Interviewer: We have an antibody Fv against an archaeal lipoate-protein ligase, possibly just one domain of it.

Target: MKKEVTTKKAGGKLLRVKVDYTGDTINNVVLGGDFFMHPEEKIEELENSLKNTKVADVKKRVYEVVDGVVLYGVDADTIVESVLEAAK

Starting design: VH: DVQLVESGGGLVQPGGSRKLSCAASGFDFTYHLRHWVRQAPEMGLEWVAYIGVAGNKKYYGDTVKGRFTISRDNPKNTLFLQMTSLRSEDTAMYYCARMDLQVVGIVSGEGYWGQGTSVTVSS VL: NIMLTQSPSSLAVSAGERVTMSCKSTQSLDLPAIGLNFLAWYQQKPGQSPKLLIYWGSFRASGVPDRFTGSGSGTDFTLTINSVQPEDLAVYYCHQFEGGYTFGGGTKLEIK

Predicted starting complex, target first:
């Protein structure tokens, strides 16, 4: 199944999350929008870390990747919530 | 509403050991509470230790390296500071802190500090 | 580690006056990609735990009055209180979070 969620918190930037999933397993995630991460390559690292991932493990994997990462316009909880919402 | 409660302080002789605890509620502790900071009497703030989400990244201030160990028990929402080889200059109020400063432009990342637990190292 | 030096160490002013205090770092705290700085300011009132006041150089934390302004770049940073109030009696600490999580020595503000 494929689903897209678009989210913007007050004061934040647009976050678009596209998820391809089967049951409780996320096959692939694509992150888009106009938020920023530093180092910038962490966006791709985050997408890769969520490949073939159980929904229950999403929060742990997101927080592990973004540990020490600068997040402009989005926070880790918003990313987690958007991925989980898209995987419903 | 966030609540951080430090405990385990008290009077300790030089060379002694003490384990501090910080119990957290009102937020998901696992991903937000990462720091110990201390303040000696009538002195400024000194960062003591950091622990990462999974508990495998640990960093220490130069004055405590090799003597203090930070740890966490995520199921119990508790952060710890194990102190050994205590010295008189370790006498301080010890705070646990949520310092979510890596996020820009969103109303999260406010610092939350407990009331502190006092450690006095004296003979 | 990145060291922070605050000045002055203390000052006393009358309510309604404008106050500035300085924080200098041993290396740049800039993040050029977004034009912001790895610098925060904390306020500690007597008998209280520290509270976040300013982060990323210039953003006010939730509930912080408009009279508090953070500015500066590179190695030189300033906290300004425009029209000081009696409740602003505190020690103000700068803090860097680029590497090592260090604090400045503090600036004590007294109100006459």
């Amino acid at each position: 199944m494929k689903k897209e969620v678009t989210t913007k918190k007050a004061g934040g930037k647009l976050l678009r999350v596209k998820v391809d999933y089967t049951g409780d397993t996320i096959n692939n995630v694509v992150l888009g929008g106009d938020f920023f991460m530093h180092p910038e390559e962490k966006i791709e690292e985050l997408e890769n870390s969520l490949k073939n991932t159980k929904v229950a493990d999403v929060k742990k994997r997101v927080y592990e990747v973004v540990d020490g990462v600068v997040l402009y316009g989005v926070d880790a909880d918003t990313i987690v919530e958007s991925v989980l919402e898209a995987a419903k | 509403d966030v609540q951080l409660v430090e405990s385990g302080g008290g009077l300790v002789q030089p060379g002694g050991s003490r384990k501090l605890s910080c119990a957290a509620s009102g937020f998901d502790f696992t991903y937000h509470l990462r720091h110990w900071v201390r303040q000696a009497p009538e002195m400024g703030l000194e960062w003591v230790a950091y622990i990462g989400v999974a508990g495998n990244k640990k960093y220490y201030g130069d004055t405590v390296k090799g003597r203090f160990t930070i740890s966490r028990d995520n199921p119990k929402n508790t952060l710890f500071l194990q102190m050994t080889s205590l010295r008189s200059e370790d006498t301080a109020m010890y705070y646990c802190a949520r310092m979510d400063l890596q996020v820009v432009g969103i109303v999260s990342g406010e610092g939350y500090w407990g009331q502190g637990t006092s450690v006095t190292v004296s003979s | 580690n990145i060291m922070l030096t605050q000045s002055p160490s203390s000052l006393a002013v009358s309510a309604g006056e404008r106050v500035t205090m300085s924080c200098k770092s041993t290396q740049s705290l800039d993040l050029p990609a977004i034009g912001l700085n790895f610098l925060a300011w904390y306020q500690q009132k007597p008998g209280q735990s520290p509270k976040l006041l300013i982060y990323w150089g210039s953003f006010r934390a939730s509930g912080v009055p408009d009279r508090f302004t953070g500015s500066g770049s590179g190695t030189d940073f300033t906290l300004t209180i425009n029209s000081v109030q009696p409740e602003d009696l505190a020690v103000y600490y700068c803090h860097q979070f680029e590497g090592g999580y260090t604090f400045g020595g503090g600036t004590k503000l007294e109100i006459k």

How does it sit?

Designer: Every structure and binding effect here is a computer prediction, not a measurement. Numbering is sequential along each chain; binder residues are marked heavy or light, and the rest are the target's.

Heavy CDR-H3 pairs backbone to backbone with Leu71 and Gly73. Heavy CDR-H1 and CDR-H2 meet the helix bearing Lys59 and Tyr63, plus nearby Asp67. The light chain covers Phe36, His38, Val70 and Tyr72.

Interviewer: The first candidate is heavy Gln102Arg + light Ala33Pro. The glutamine touches Val69 and pairs with Leu71; the alanine touches Phe36.

Designer: It ranks about level with the start, which remains our template, the best design so far. Arginine keeps the backbone pairing and hydrogen-bonds to Gly68, and proline still meets Phe36. Lost contacts with Lys60 and Tyr63 may offset any benefit.

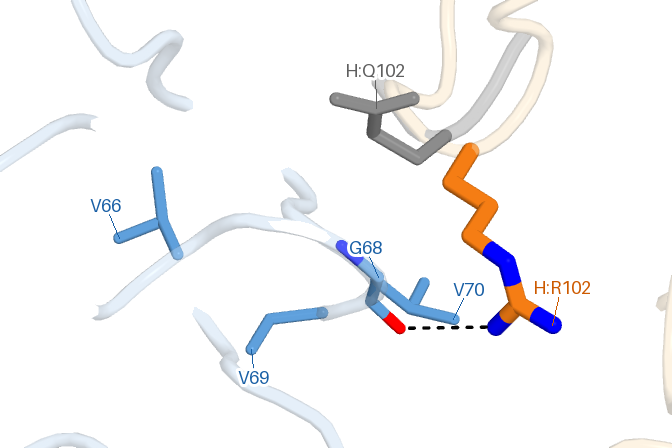
Heavy Gln102Arg near target Gly68 and Val69, with the old side chain gray, the new orange and target residues blue. Only one of the repeated predictions is pictured each time, with dashes for its possible hydrogen bonds; the discussion ignores those that don't recur across predictions.

Interviewer: What about heavy Ile106Thr + light Leu31His? The isoleucine lies against Gly12, Gly73 and Val74, the leucine against His38 and Val70.

Designer: That ranks lower. Threonine gives up Gly12 and histidine gives up Val70, so reduced nonpolar packing may be the cost.

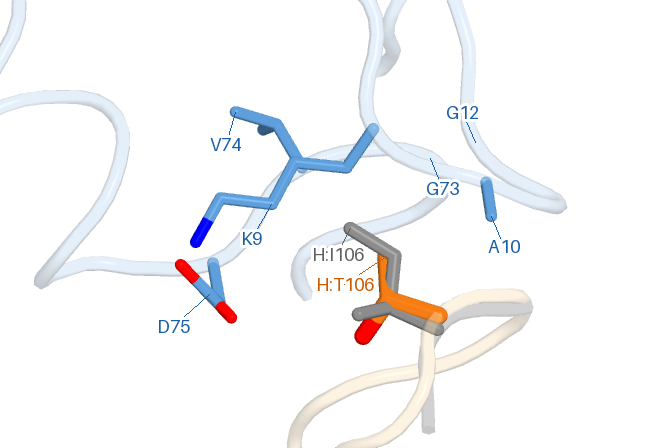
Heavy Ile106Thr beside target Gly12, Gly73 and Val74.

Interviewer: Next is heavy Thr30Glu + light Phe38Tyr. The threonine has no stable contact; the phenylalanine rests on Val70.

Designer: A predicted gain, and the new template. Tyrosine keeps a ring on Val70 and glutamate finds no lasting partner, so the contacts don't explain it.

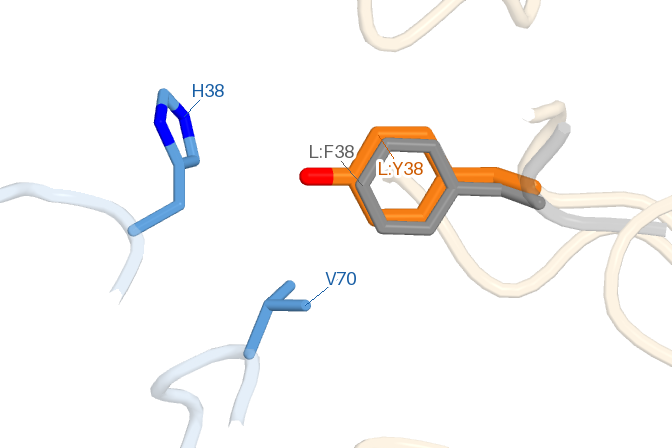
Light Phe38Tyr with target His38 and Val70.

Interviewer: And heavy Tyr50Arg + Val103Tyr + Val104Arg? The tyrosine hydrogen-bonds to Asp67, the first valine touches Leu71 and Asp75, and the second pairs with Leu71 and Gly73 while contacting Tyr72.

Designer: It ranks far lower. The arginines form salt bridges to Asp67 and Asp75, but backbone pairing moves from heavy position 104 to 103, and heavy Ile106 leaves Gly73 and Val74. The new charges probably cannot repay that displaced loop.

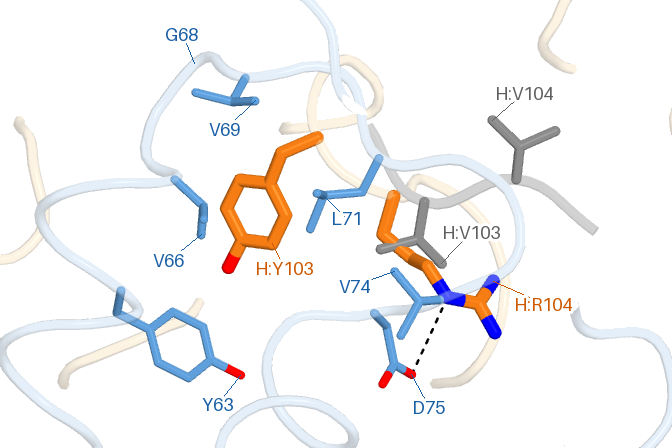
Heavy Val103Tyr + Val104Arg near target Tyr63, Leu71 and Asp75, with the old binder laid onto the new pose.

Interviewer: Consider heavy Gly52Asn + Ile106Thr. The glycine grazes Asp67; the isoleucine now touches Gly73, Val74 and Asp75.

Designer: This ranks higher and becomes the template. The contacts offer no reason: asparagine only grazes Asp67, threonine holds nothing steadily, and a backbone bond to Gly73 disappears. The same threonine appeared in an earlier loss, so context seems to matter.

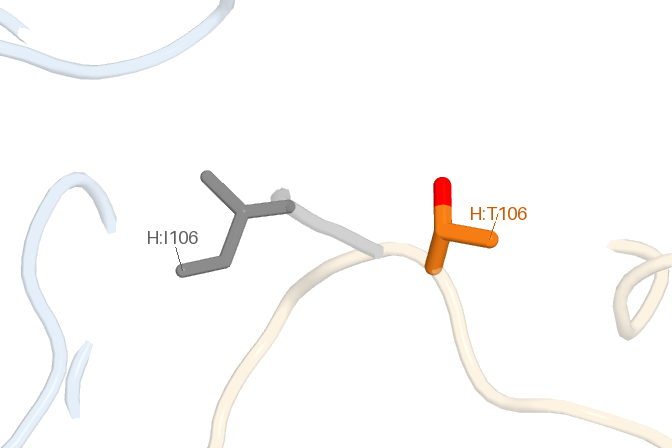
Heavy Ile106Thr, with the old binder laid onto the new pose and no target residue close enough to draw.

Interviewer: Now heavy Tyr31Ser + light Leu31Tyr + light Ile34Leu. The old residues cover, respectively, Lys59, Lys60 and Tyr63; His38 and Val70; and Phe36 and Tyr72.

Designer: The predicted loss is large, and the pose shifts. Serine hydrogen-bonds to Tyr63 and Asp77, and tyrosine to His38, but the new leucine leaves Tyr72. The template's salt bridge from heavy Glu30 to Lys60 also breaks. Polar bonds seem a poor replacement for broad packing on the helix.

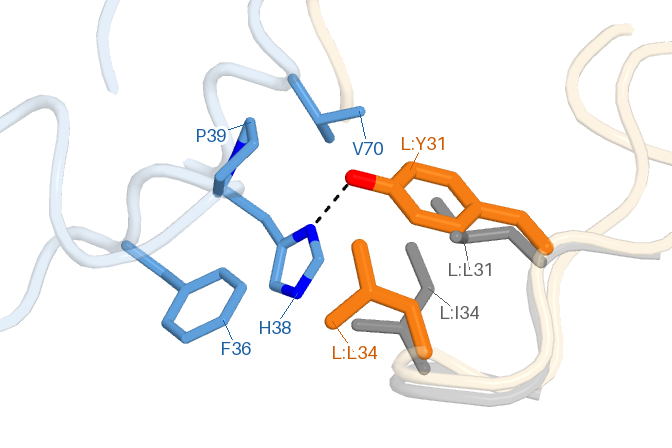
Light Ile34Leu + Leu31Tyr near target Phe36, His38 and Val70, with the old binder laid onto the new pose.

Interviewer: What of heavy Ala54Gly + Met99Thr + Gln102Arg + Val104Pro? The alanine touches Glu64, the methionine has no regular partner, and the other two pair with Leu71.

Designer: It ranks much lower, with no reliable pose. Proline lacks a backbone amide hydrogen and could disrupt the pairing, though nothing isolates it.

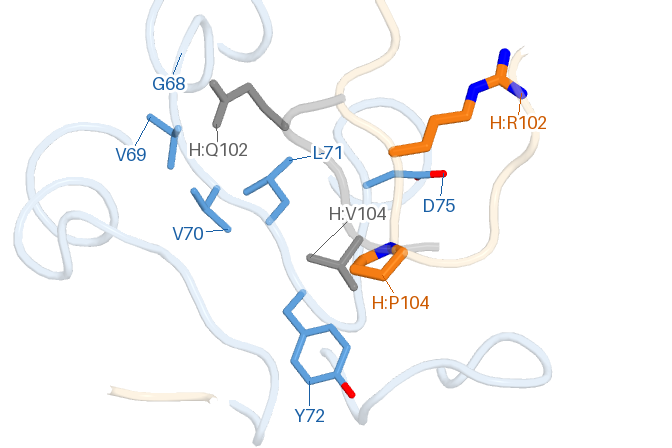
Heavy Gln102Arg + Val104Pro near target Val70, Leu71 and Tyr72, with the variant laid onto the template's pose.

Interviewer: Take light Leu31Arg + Ile34Leu, replacing the residues on His38 and Val70, and on Phe36 and Tyr72.

Designer: A large predicted loss. Arginine hydrogen-bonds to His38 but leaves Val70, while leucine moves from Tyr72 toward His38 and Val70. This largely nonpolar patch appears to prefer the original shapes.

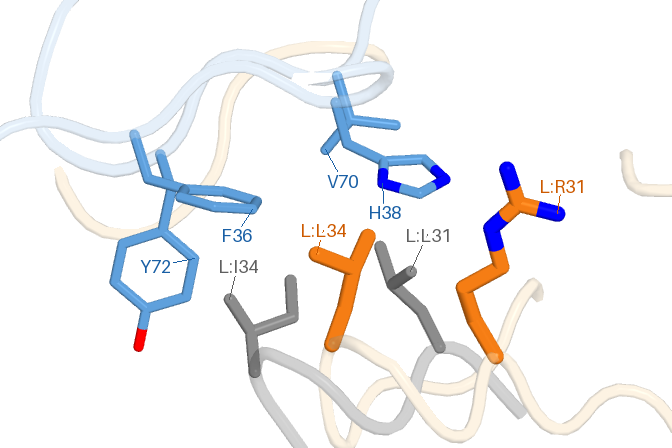
Light Ile34Leu + Leu31Arg with target Phe36, His38, Val70 and Tyr72.

Interviewer: How about heavy Gln102Leu + light Leu31Lys? The glutamine touches Gly68 and pairs with Leu71; the leucine spans His38 and Val70.

Designer: That falls far below the template. The new leucine keeps the pairing and adds Val69 and Val70, but lysine reaches only His38. Putting a charge beside the nonpolar patch may be responsible.

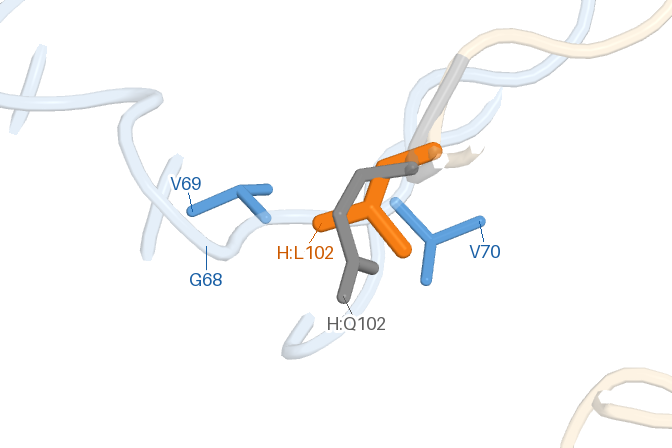
Heavy Gln102Leu against target Gly68, Val69 and Val70.

Interviewer: Then heavy Val104Ile + light Ile34Val + light Tyr38Asn + light Trp56Tyr. The valine meets Leu71 and Tyr72, the isoleucine Phe36 and Tyr72, and both aromatics Val70.

Designer: It ranks lower. Heavy Ile104 preserves the pairing and light Tyr56 stays on Val70, but light Val34 loses Tyr72 and light Asn38 loses contact altogether. Smaller side chains probably leave the patch less covered.

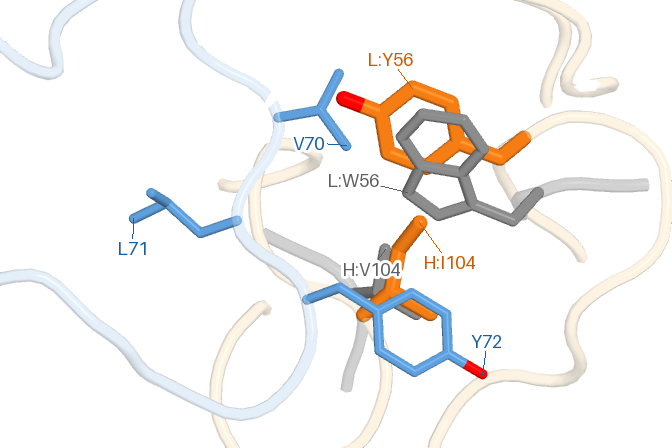
Heavy Val104Ile + light Trp56Tyr with target Val70, Leu71 and Tyr72.

Interviewer: And heavy Tyr31Arg + light Ile34Phe? The tyrosine lies across Lys59, Lys60 and Tyr63; the isoleucine touches Phe36 and Tyr72.

Designer: The ranking drops sharply, with a shifted pose. Phenylalanine keeps both partners and adds His38, but arginine settles on nothing, perhaps repelled by the lysines.

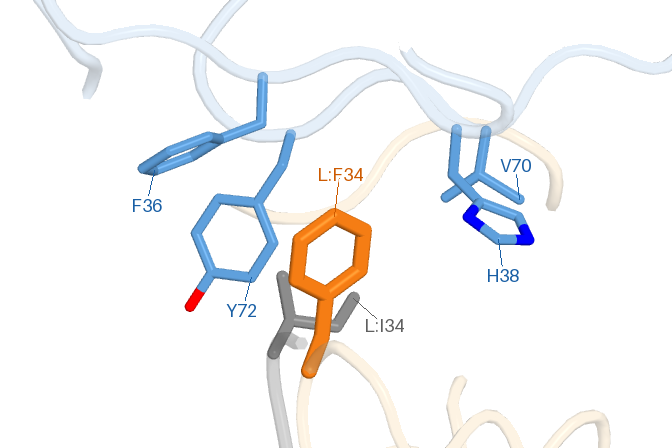
Light Ile34Phe among target Phe36, His38, Val70 and Tyr72.

Interviewer: What about heavy Tyr31Leu + Tyr50Glu, replacing that same helix contact and a hydrogen bond to Asp67?

Designer: A predicted loss. Leucine keeps Lys59 and Tyr63 but misses Lys60, and glutamate puts a negative charge beside Asp67. Either could hurt.

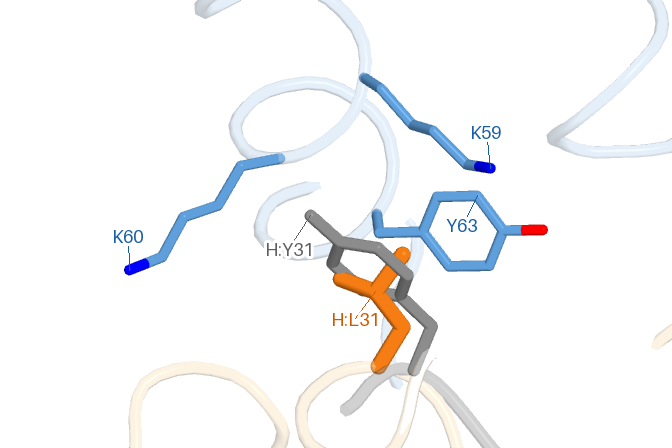
Heavy Tyr31Leu facing target Lys59, Lys60 and Tyr63.

Interviewer: Next, heavy Tyr31Arg + heavy Asn52Arg + light Trp56Ala. The tyrosine covers the helix, the asparagine brushes Asp67, and the tryptophan sits on Val70.

Designer: This ranks far lower and yields no trustworthy pose. Removing aromatic support from both chains at once is a plausible cause.

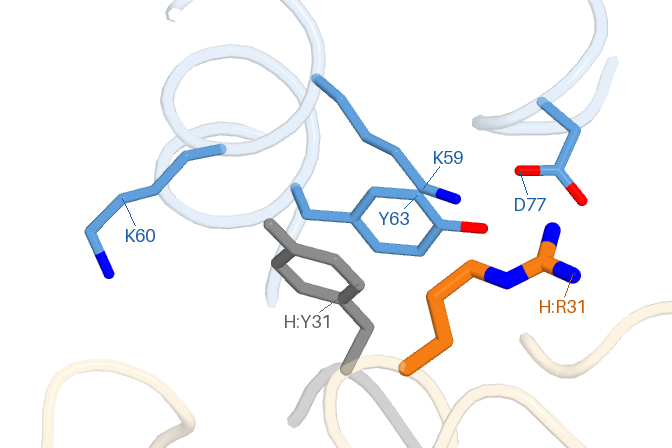
Heavy Tyr31Arg near target Lys59, Lys60 and Tyr63, with the variant laid onto the template's pose.

Interviewer: Consider heavy Asp28Glu + Leu33Arg + Asn52Thr + Val103Thr. The aspartate forms a salt bridge with Lys59, the leucine has no stable partner, the asparagine brushes Asp67, and the valine touches Leu71.

Designer: It ranks higher, so all four carry forward. Glutamate keeps Lys59, heavy Thr52 still only brushes Asp67, and heavy Thr103 touches Leu71 and Asp75. Heavy Arg33 packs against Asp67 and forms a salt bridge, taking over from heavy Arg34 and Tyr50. It may be the better-placed partner, but the substitutions share the credit.

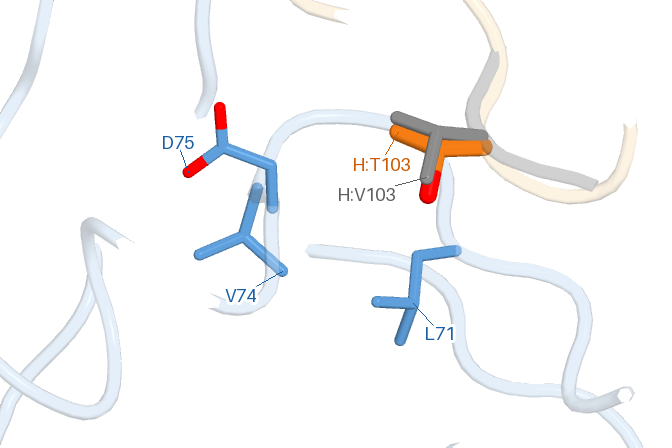
Heavy Val103Thr beside target Leu71, Val74 and Asp75.

Interviewer: And heavy Glu28Tyr + Thr52Ile, at the salt bridge to Lys59 and the faint contact with Asp67?

Designer: That ranks lower. Tyrosine hardly reaches Lys59, isoleucine adds nothing at Asp67, and heavy Thr103 slips off Leu71. The missing charge pair is a likely contributor.

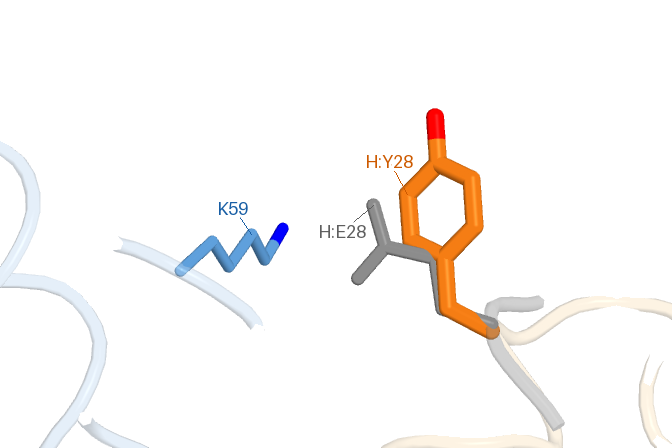
Heavy Glu28Tyr near target Lys59.

Interviewer: What of heavy Ala54Trp + Gln102Ile? The alanine touches Glu64; the glutamine touches Gly68 and pairs with Leu71.

Designer: The predicted loss is large. Tryptophan reaches Lys60 and hydrogen-bonds to Glu64, and isoleucine packs from Gly68 to Val70, but its pairing with Leu71 is gone. Neighbors lose contacts too, suggesting that the new shapes disturb the fit.

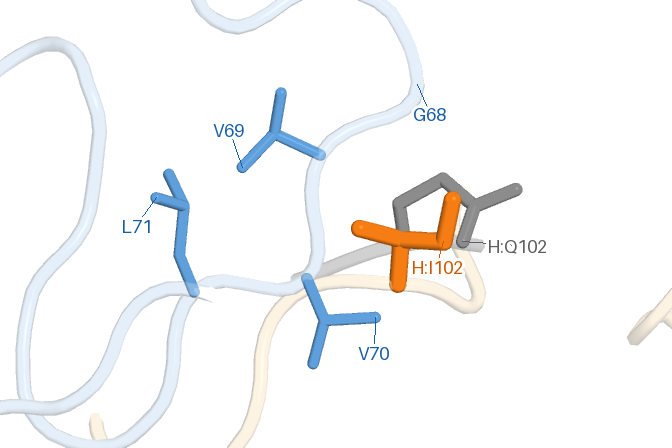
Heavy Gln102Ile along target Gly68, Val69, Val70 and Leu71.

Interviewer: Now heavy Arg34Met + Ser108Thr + Gly111Val. None of these positions holds the target steadily in the template.

Designer: A predicted gain, and the new template. The new residues make no stable contact either, yet heavy Val104 regains its bond to Gly73, and heavy Thr106 settles on Gly73 and Val74. They may act indirectly by shaping CDR-H3.

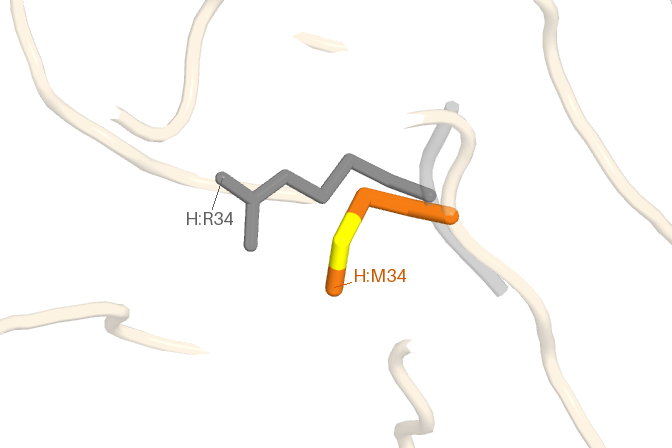
Heavy Arg34Met, with no target residue close enough to draw.

Interviewer: Which design is best overall?

Designer: That one. It ranks far higher than the start, with a confidently predicted interface.

Final design: VH: DVQLVESGGGLVQPGGSRKLSCAASGFEFEYHRMHWVRQAPEMGLEWVAYITVAGNKKYYGDTVKGRFTISRDNPKNTLFLQMTSLRSEDTAMYYCARMDLQTVGTVTGEVYWGQGTSVTVSS VL: NIMLTQSPSSLAVSAGERVTMSCKSTQSLDLPAIGLNYLAWYQQKPGQSPKLLIYWGSFRASGVPDRFTGSGSGTDFTLTINSVQPEDLAVYYCHQFEGGYTFGGGTKLEIK

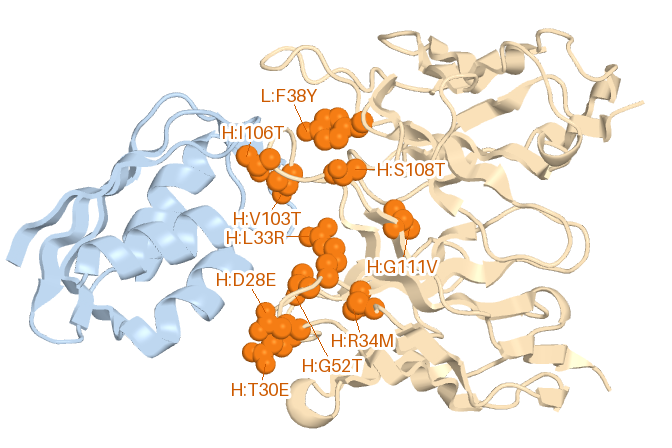
The final complex, with the target pale blue, the binder pale orange and side chains that differ from the start as orange spheres.

Interviewer: So what does this target want?

Designer: The predictions favor backbone pairing of heavy Gln102 and Val104 with Leu71 and Gly73, with small threonines at heavy 103 and 106 near Asp75. On the helix, they favor an acid at heavy 28 for Lys59, an aromatic at heavy 31 across Lys59, Lys60 and Tyr63, and compact heavy Val53 and Ala54. Asp67 suits a positive partner, here heavy Arg33. Light Leu31 and Ile34 supply aliphatic packing on Phe36, His38, Val70 and Tyr72, while aromatics at light 38 and 56 cover Val70.

Since substitutions came in groups, the cautions are inferences. Avoid proline or long side chains at heavy 104, charge at either chain's position 31, an acid beside Asp67, and new polar bonds bought at the expense of packing.